The target was a Fido domain-containing protein from the TACK group: MRVHYLSYEILVNINREITSTYGLAYGILNERALESILETVKYKGSPLKSKKENLAEKAAYLLYELIAQHPFVDGNKRTALIATITFLELNGYQLEFEEKEAEELTIAIGRGKTSYPEVRRWIIGRLKTK

The starting nanobody, numbered sequentially along its chain, was: QVQLVETGGGLVQAGGSLRLSCVASGGTLGSMTVGWFRQAPGKERDFVAGIFPYVGITYYQDSVKGRFTISRDNAKNTVYLQMNSLKPEDTAVYYCKARDNKNIRRITFSMVWGRGTLVTVSS

Predicted complex (target, then binder):
Amino acid sequence: MRVHYLSYEILVNINREITSTYGLAYGILNERALESILETVKYKGSPLKSKKENLAEKAAYLLYELIAQHPFVDGNKRTALIATITFLELNGYQLEFEEKEAEELTIAIGRGKTSYPEVRRWIIGRLKTK
Amino acid sequence: QVQLVETGGGLVQAGGSLRLSCVASGGTLGSMTVGWFRQAPGKERDFVAGIFPYVGITYYQDSVKGRFTISRDNAKNTVYLQMNSLKPEDTAVYYCKARDNKNIRRITFSMVWGRGTLVTVSS
């Protein structure tokens, strides 16, 4: 089954939605980072892994890098989370978590206190079909 | 708790059009991301289209892009799926789903799927 990816336009518009929702400043600090993340996510995974495992690797890359590279003026953590949820939905998966868990994870990414493999494990443990 | 009801399904010939409605009660859709999903016989449930609440951006599965349009009417607490140029492969039960972008707790368990509405496209 083919993997469906976020476009640059959709990703930027998710940030517009988030900044509007929370009264945050809208802006893009690094367009190249956004483009690079969206292209690189396509190459995460392996043909030897299951669809679920590949989607978790791709989702973890998206979540981790959108926070770590801080490509938007504001709302990077929430944008990254919503973008990841949206990516998984496009591919038939729901991400199940509590708000405090997601807040702790996204803060840890931003502070450099977690790793890509830990983010991947966090996601794969919370993936549901439906 | 929010409850969702889908209407507007039916039998239509290929090339025809239908408009589906997703009406909410017990809560408001105006602050929620709403998505349409479909399940063909013997297939898994598949994403069709989504709409965000404030900026109102829309996003679509590639196979329906240009043919389907998702929209919302907050005064009627309703989200629509306008389906044009229908094909036999669009035959499925169509479901709507809503999620709150501000309060992301247990997204899959906090959502109510409606009963669905059957769309049958004949050749």
């Amino acid at each position: 089954m083919r993997v469906h990816y976020l476009s640059y336009e959709i990703l930027v518009n998710i940030n517009r939605e988030i900044t509007s929702t929370y009264g945050l400043a809208y802006g893009i600090l690094n367009e190249r980072a956004l483009e690079s993340i969206l292209e690189t996510v396509k190459y995460k995974g392996s043909p030897l892994k299951s669809k679920k495992e590949n989607l978790a690797e791709k989702a973890a890359y998206l979540l981790y890098e959108l926070i770590a590279q801080h490509p938007f003026v504001d709302g990077n953590k929430r944008t990254a989370l919503i973008a990841t949820i949206t990516f998984l939905e496009l591919n038939g998966y729901q991400l199940e978590f509590e708000e405090k868990e997601a807040e702790e994870l996204t803060i840890a990414i931003g502070r450099g206190k977690t790793s890509y493999p830990e983010v991947r494990r966090w996601i794969i443990g919370r993936l549901k079909t439906k | 708790q929010v409850q969702l009801v889908e209407t507007g399904g039916g039998l239509v010939q290929a090339g025809g059009s239908l408009r589906l409605s997703c009406v909410a009660s017990g809560g408001t859709l105006g602050s929620m991301t709403v998505g349409w999903f479909r399940q063909a016989p013997g297939k898994e449930r598949d994403f069709v289209a989504g709409i965000f609440p404030y900026v109102g951006i829309t996003y679509y599965q590639d196979s329906v892009k240009g043919r389907f349009t998702i929209s919302r009417d907050n005064a009627k607490n309703t989200v629509y799926l306008q389906m044009n140029s229908l094909k036999p492969e669009d035959t499925a039960v169509y479901y709507c789903k809503a999620r709150d972008n501000k309060n992301i707790r247990r997204i899959t368990f906090s959502m109510v799927w409606g009963r669905g509405t059957l769309v049958t496209v004949s050749s």

All structures and binding effects here came from computation, not from measurement.

We begin with P53->K + I57->M + R106->N in the nanobody. In CDR2, P53 had rested on target E17 and I57 on target N13, while CDR3's R106 made a backbone-to-backbone hydrogen bond with target F97. This variant was predicted to be very harmful. It had no reliable placement on the target, so the contacts could not tell us which mutation was responsible.

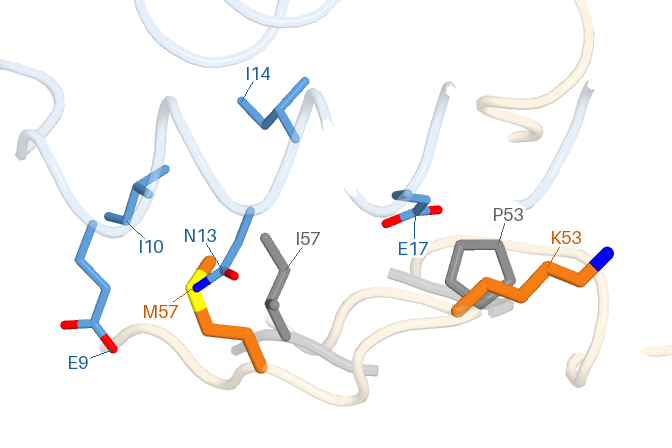
I57->M and P53->K near target N13 and E17, with old side chains in gray, new ones in orange and target residues in blue. The close-ups each come from a single predicted structure, whose polar contacts are dashed; only those that persist from model to model count as bonds in the text.

Next came Y54->K + R99->L + R106->S. Y54 had lain against target E17 and T21, its backbone hydrogen-bonded to E17. CDR3's R99 had touched target I85 and formed a salt bridge with E89, and R106 had its backbone bond to target F97. The prediction was severe harm, again without a dependable pose. Leucine cannot form a salt bridge, which offered one possible explanation.

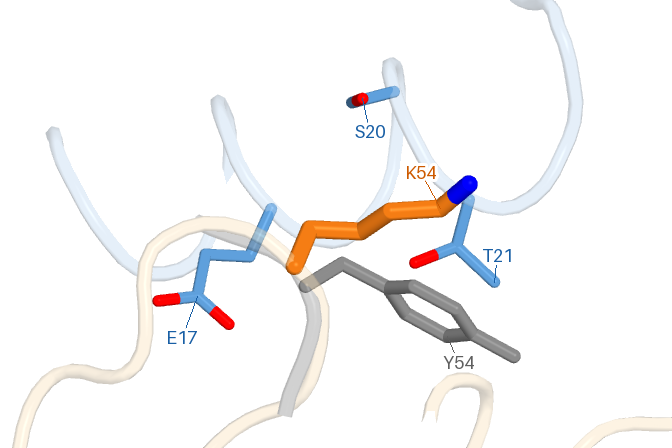
Y54->K beside target E17, S20 and T21.

R99->T + K102->A replaced the arginine paired with target E89, along with a CDR3 lysine that leaned on target T21 and Y22 and bonded to Y22 through its backbone. Together they were predicted to do great harm. No convincing complex emerged. Both new side chains were short and uncharged, and either might have left too little to hold the loop in place.

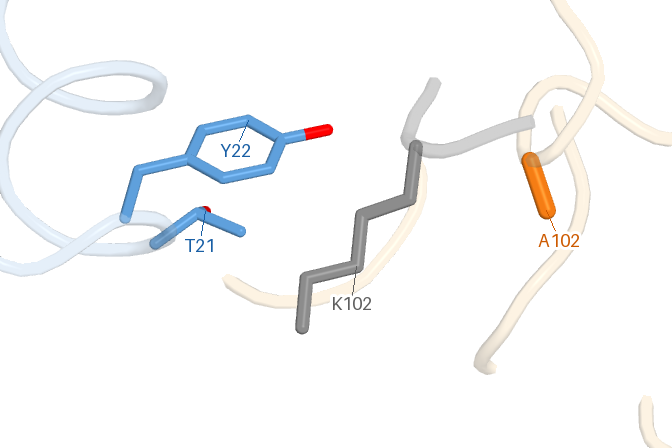
K102->A beside target T21 and Y22.

Now take V55->L alone. This CDR2 valine had sat against target R16 and E17, with a backbone hydrogen bond to E17. The mutation was predicted to be helpful, and the variant became the current lead. Leucine kept those contacts and also reached target S20, so its extra length probably covered more of the helix face. Elsewhere, nanobody I104 picked up target L81, and M111 picked up target Q94.

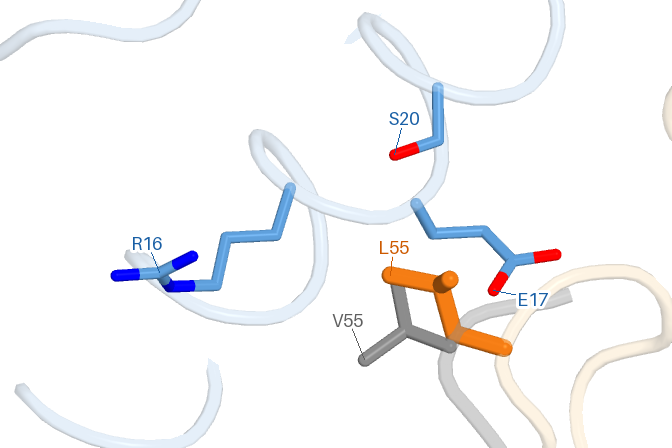
V55->L with target R16, E17 and S20.

On that background came L55->I + I57->L + Y59->K, all in CDR2. L55 had spanned target R16, E17 and S20, I57 had touched target N13, and Y59 had rested on target T86 while hydrogen-bonding to E89. The set was predicted to be highly harmful. Its position on the target was uncertain. Altered branching at 55 and 57 could have spoiled the fit, as could losing the ring at 59.

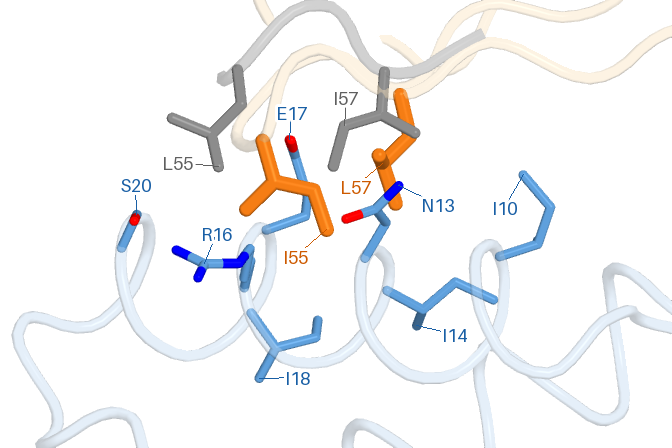
L55->I and I57->L, laid onto the earlier pose, near target N13, R16, E17 and S20.

Consider F52->L + I104->V + F109->Q. CDR2's F52 had nestled against target I14, E17 and I82, I104 had touched target L81, and CDR3's F109 had no consistent partner. Here the prediction was harmful. L52 only grazed target I14 and E17, and nanobody Y54 lost its hold on E17, S20 and T21. V104 did meet target R78, L81 and I82 and made a backbone bond to Y22, while Q109 stayed unengaged. Perhaps the large ring at 52 had been steadying CDR2, though it was not tested alone.

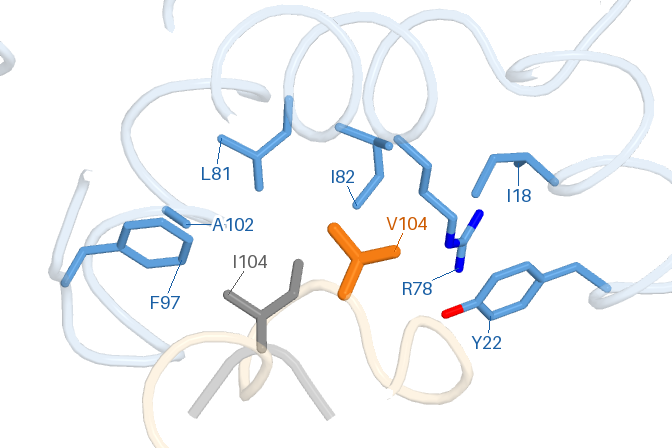
I104->V among target Y22, R78, L81 and I82.

I104->P changed only that CDR3 isoleucine, the one touching target L81. It was predicted to be harmful. Proline lay against target Y22 instead, and nanobody I107 took over L81. Hydrogen bonds from nanobody K97 to target Q94 and from K102 to target Y22 disappeared. Proline restricts the backbone, and here it seemed to impose a less suitable loop shape.

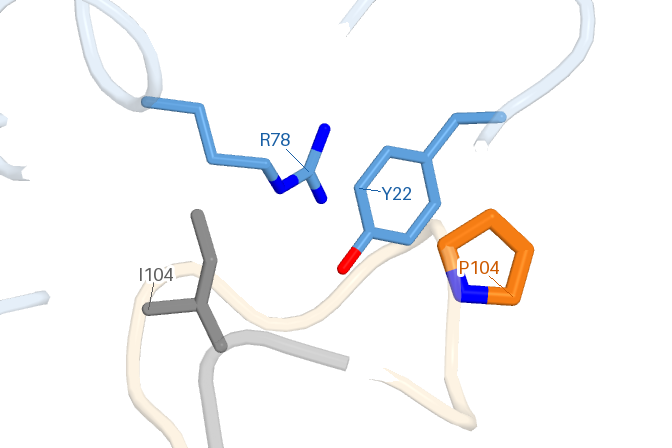
I104->P near target Y22 and R78, with the old binder laid onto the new pose.

Y59->R then addressed the tyrosine that touched target T86 and hydrogen-bonded to E89. The predicted effect was very harmful, with no trustworthy pose. You might expect arginine to suit a nearby glutamate, but the site also included the target's nonpolar I10 and L90, which plausibly favored a broad ring over a flexible, charged chain.

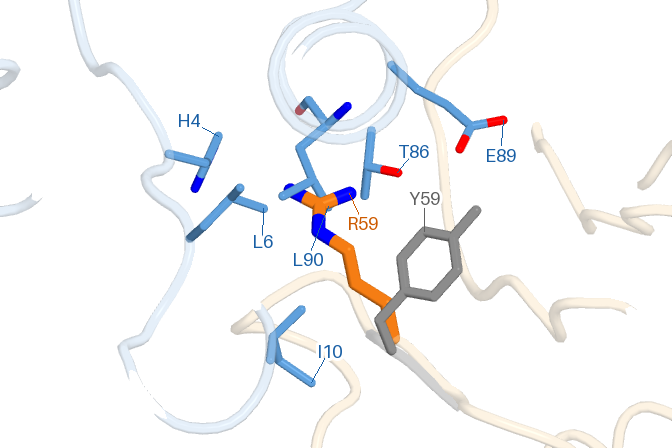
Y59->R, laid onto the earlier pose, near target I10, T86, E89 and L90.

In L55->R + N103->L + I104->V, the outgoing leucine had covered target R16, E17 and S20. In CDR3, N103 had just brushed target E99, and I104 had touched L81. The combination was predicted to be harmful. R55 kept the backbone bond to target E17 but brought its positive charge close to R16, a likely source of repulsion. L103 settled against target L81 and E99, while V104 made only glancing contact with E99.

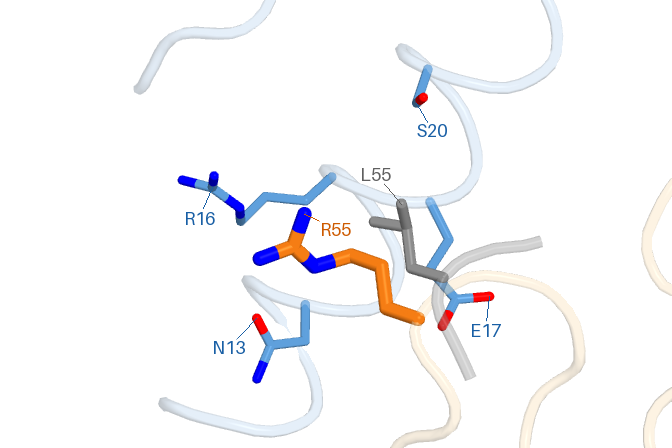
L55->R beside target N13, R16, E17 and S20.

I104->G + M111->Y altered the CDR3 residues touching target L81 and Q94, respectively. Substantial harm was predicted. Y111 contacted target Q94 and hydrogen-bonded to E89, but G104 held nothing steadily. Nanobody F47 lost target E89, and Y54 lost S20 and its bond to E17. A loosened loop or crowding around E89 might have outweighed the new hydrogen bond.

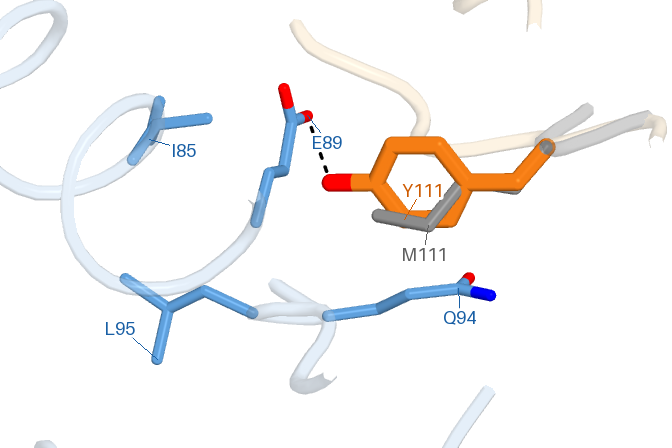
M111->Y near target I85, E89 and Q94, with the old binder laid onto the new pose.

Then came Y59->H + I107->M, exchanging the tyrosine at target T86 and E89 and a CDR3 isoleucine with no regular target contact. This pair was predicted to be strongly harmful. The nanobody found no well-defined position. Histidine is shorter and lacks the hydroxyl, so it may have failed to reach E89, although the methionine could also have contributed.

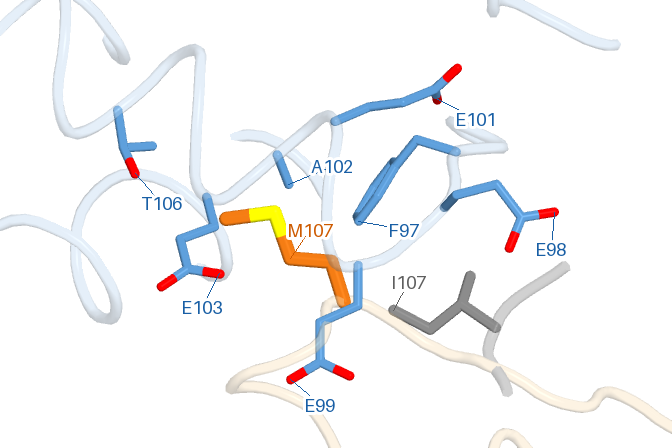
I107->M, laid onto the earlier pose, near target F97, E99 and A102.

F52->Y + P53->L + Y54->K rewrote a stretch of CDR2. F52 had contacted target I14, E17 and I82, P53 had skimmed E17, and Y54 had touched S20 and T21 while bonding to E17. The result was predicted to be very harmful. The pose shifted: Y52 kept only target I14, L53 and K54 lay against E17, and nanobody L55 came away from R16 and S20. The added hydroxyl or the loss of proline's rigidity may have displaced the loop.

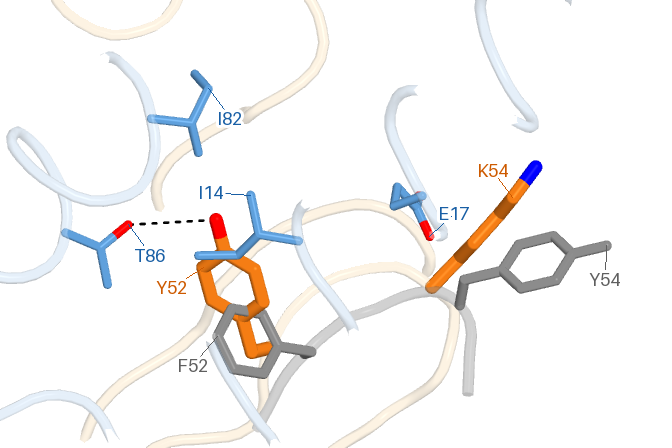
F52->Y and Y54->K near target I14, E17 and I82, with the old binder laid onto the new pose.

With L55->S + R99->Y, we return to the leucine over target R16, E17 and S20 and the arginine paired with target E89. The prediction was one of major harm. No pose could be trusted, plausibly because serine covered less of the helix and tyrosine supplied no positive charge.

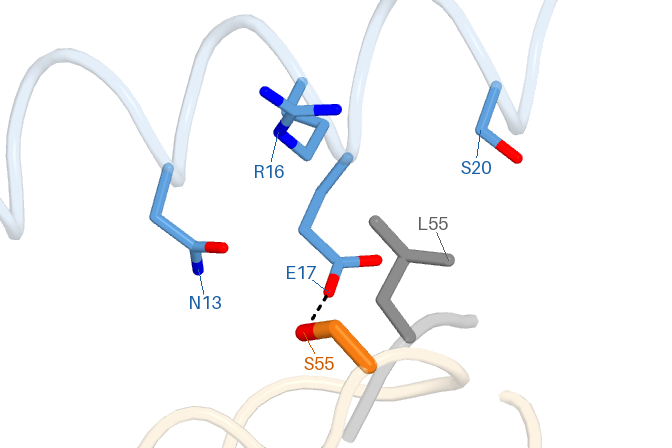
L55->S with target R16, E17 and S20.

R99->L by itself put the salt bridge to target E89 in question. It was predicted to be very harmful. Leucine made only faint contact with target I82 and I85. Farther away, nanobody Y54 lost its bond to target E17, L55 lost S20, and Q61 lost H4. The charge pair therefore appeared to anchor the wider interface, consistent with every other variant that had replaced R99.

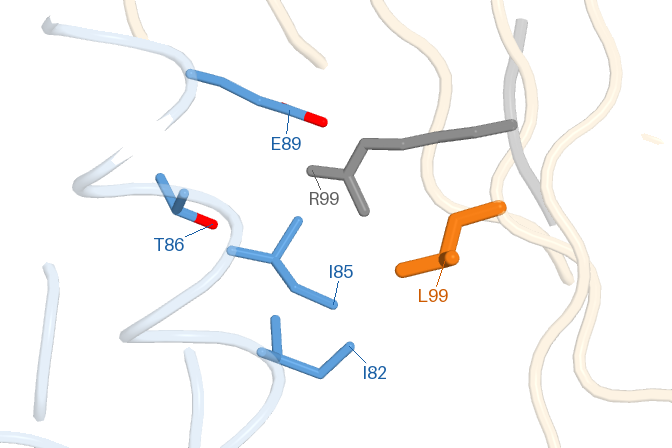
R99->L among target I82, I85, T86 and E89.

Y54->R + T108->S changed the tyrosine that touched target S20 and T21 and bonded to E17, plus a CDR3 threonine without a stable partner. The pair was predicted to be helpful and became the current lead. R54 preserved the backbone bond to target E17 and both touched and hydrogen-bonded to S20, while S108 met target E96. Arginine's long, hydrogen-bonding side chain may have suited this polar patch, but either mutation could have supplied the gain. Lysine at 54 had appeared only alongside other changes, so it gave no clean comparison.

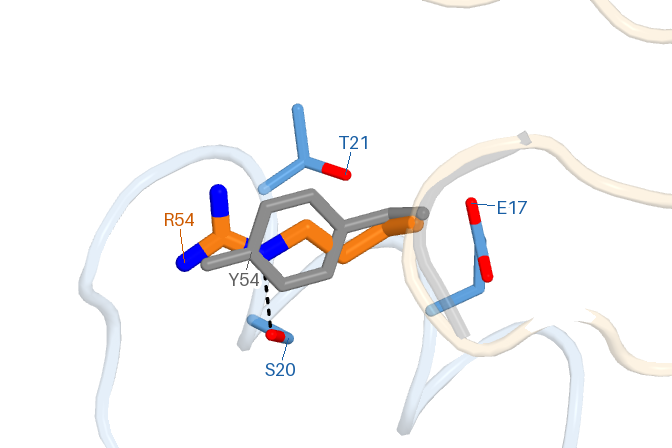
Y54->R beside target E17, S20 and T21.

From there came G30->S + K102->P + N103->G. CDR1's G30 had no lasting target contact, K102 had touched target Y22 and bonded to it through the backbone, and N103 had hardly reached target E99. These were predicted to be helpful, giving a new current lead. P102 sat among target L81, I82, I85 and F97, and G103 made a backbone hydrogen bond to E99, while S30 remained out of contact. Nanobody I104 gave up target F97, and W113 gained K130. Proline followed by glycine favors tight turns, so the two may have shaped CDR3 to fill this hydrophobic patch, though neither was tested separately.

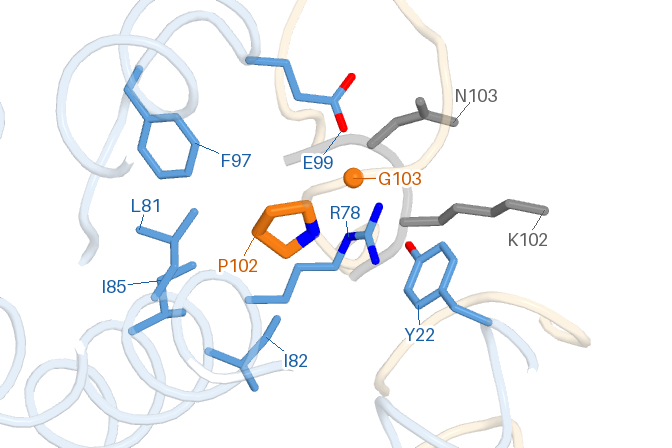
K102->P and N103->G near target L81, I82, I85, F97 and E99, with the old binder laid onto the new pose.

That variant was the best overall. It carried G30->S + Y54->R + V55->L + K102->P + N103->G + T108->S, had a confidently modelled interface, and was predicted to be far better than the start.

Its sequence was: QVQLVETGGGLVQAGGSLRLSCVASGGTLSSMTVGWFRQAPGKERDFVAGIFPRLGITYYQDSVKGRFTISRDNAKNTVYLQMNSLKPEDTAVYYCKARDNPGIRRISFSMVWGRGTLVTVSS

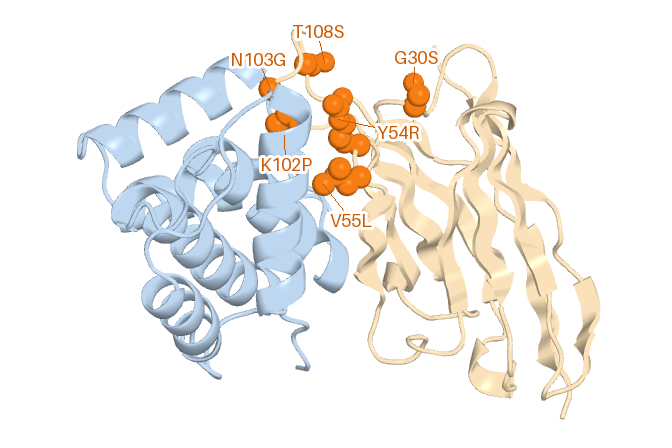
The whole final complex, with the target pale blue, the nanobody pale orange and side chains that differ from the start as orange spheres.

So what did this target want? The predictions favored surrounding its E89 with nanobody partners: positive charges at 97 and especially 99, a hydrogen-bonding tyrosine at 59, and the framework rings of F37 and F47. Along the target helix from N13 to T21, they favored keeping phenylalanine at 52 and isoleucine at 57, with arginine at 54 and leucine at 55, both bonding to target E17 through their backbones.

Over target L81, I82, I85 and F97, they favored nonpolar cover from nanobody P102 and F109, with the backbones of G103, I104 and R106 bonding to target E99. They weighed most clearly against leucine at 99, arginine at 59 and proline at 104, each tested alone. From combined mutations, they also cautioned against replacing F52, shrinking I104, or putting a positive charge at 55 beside the target's R16.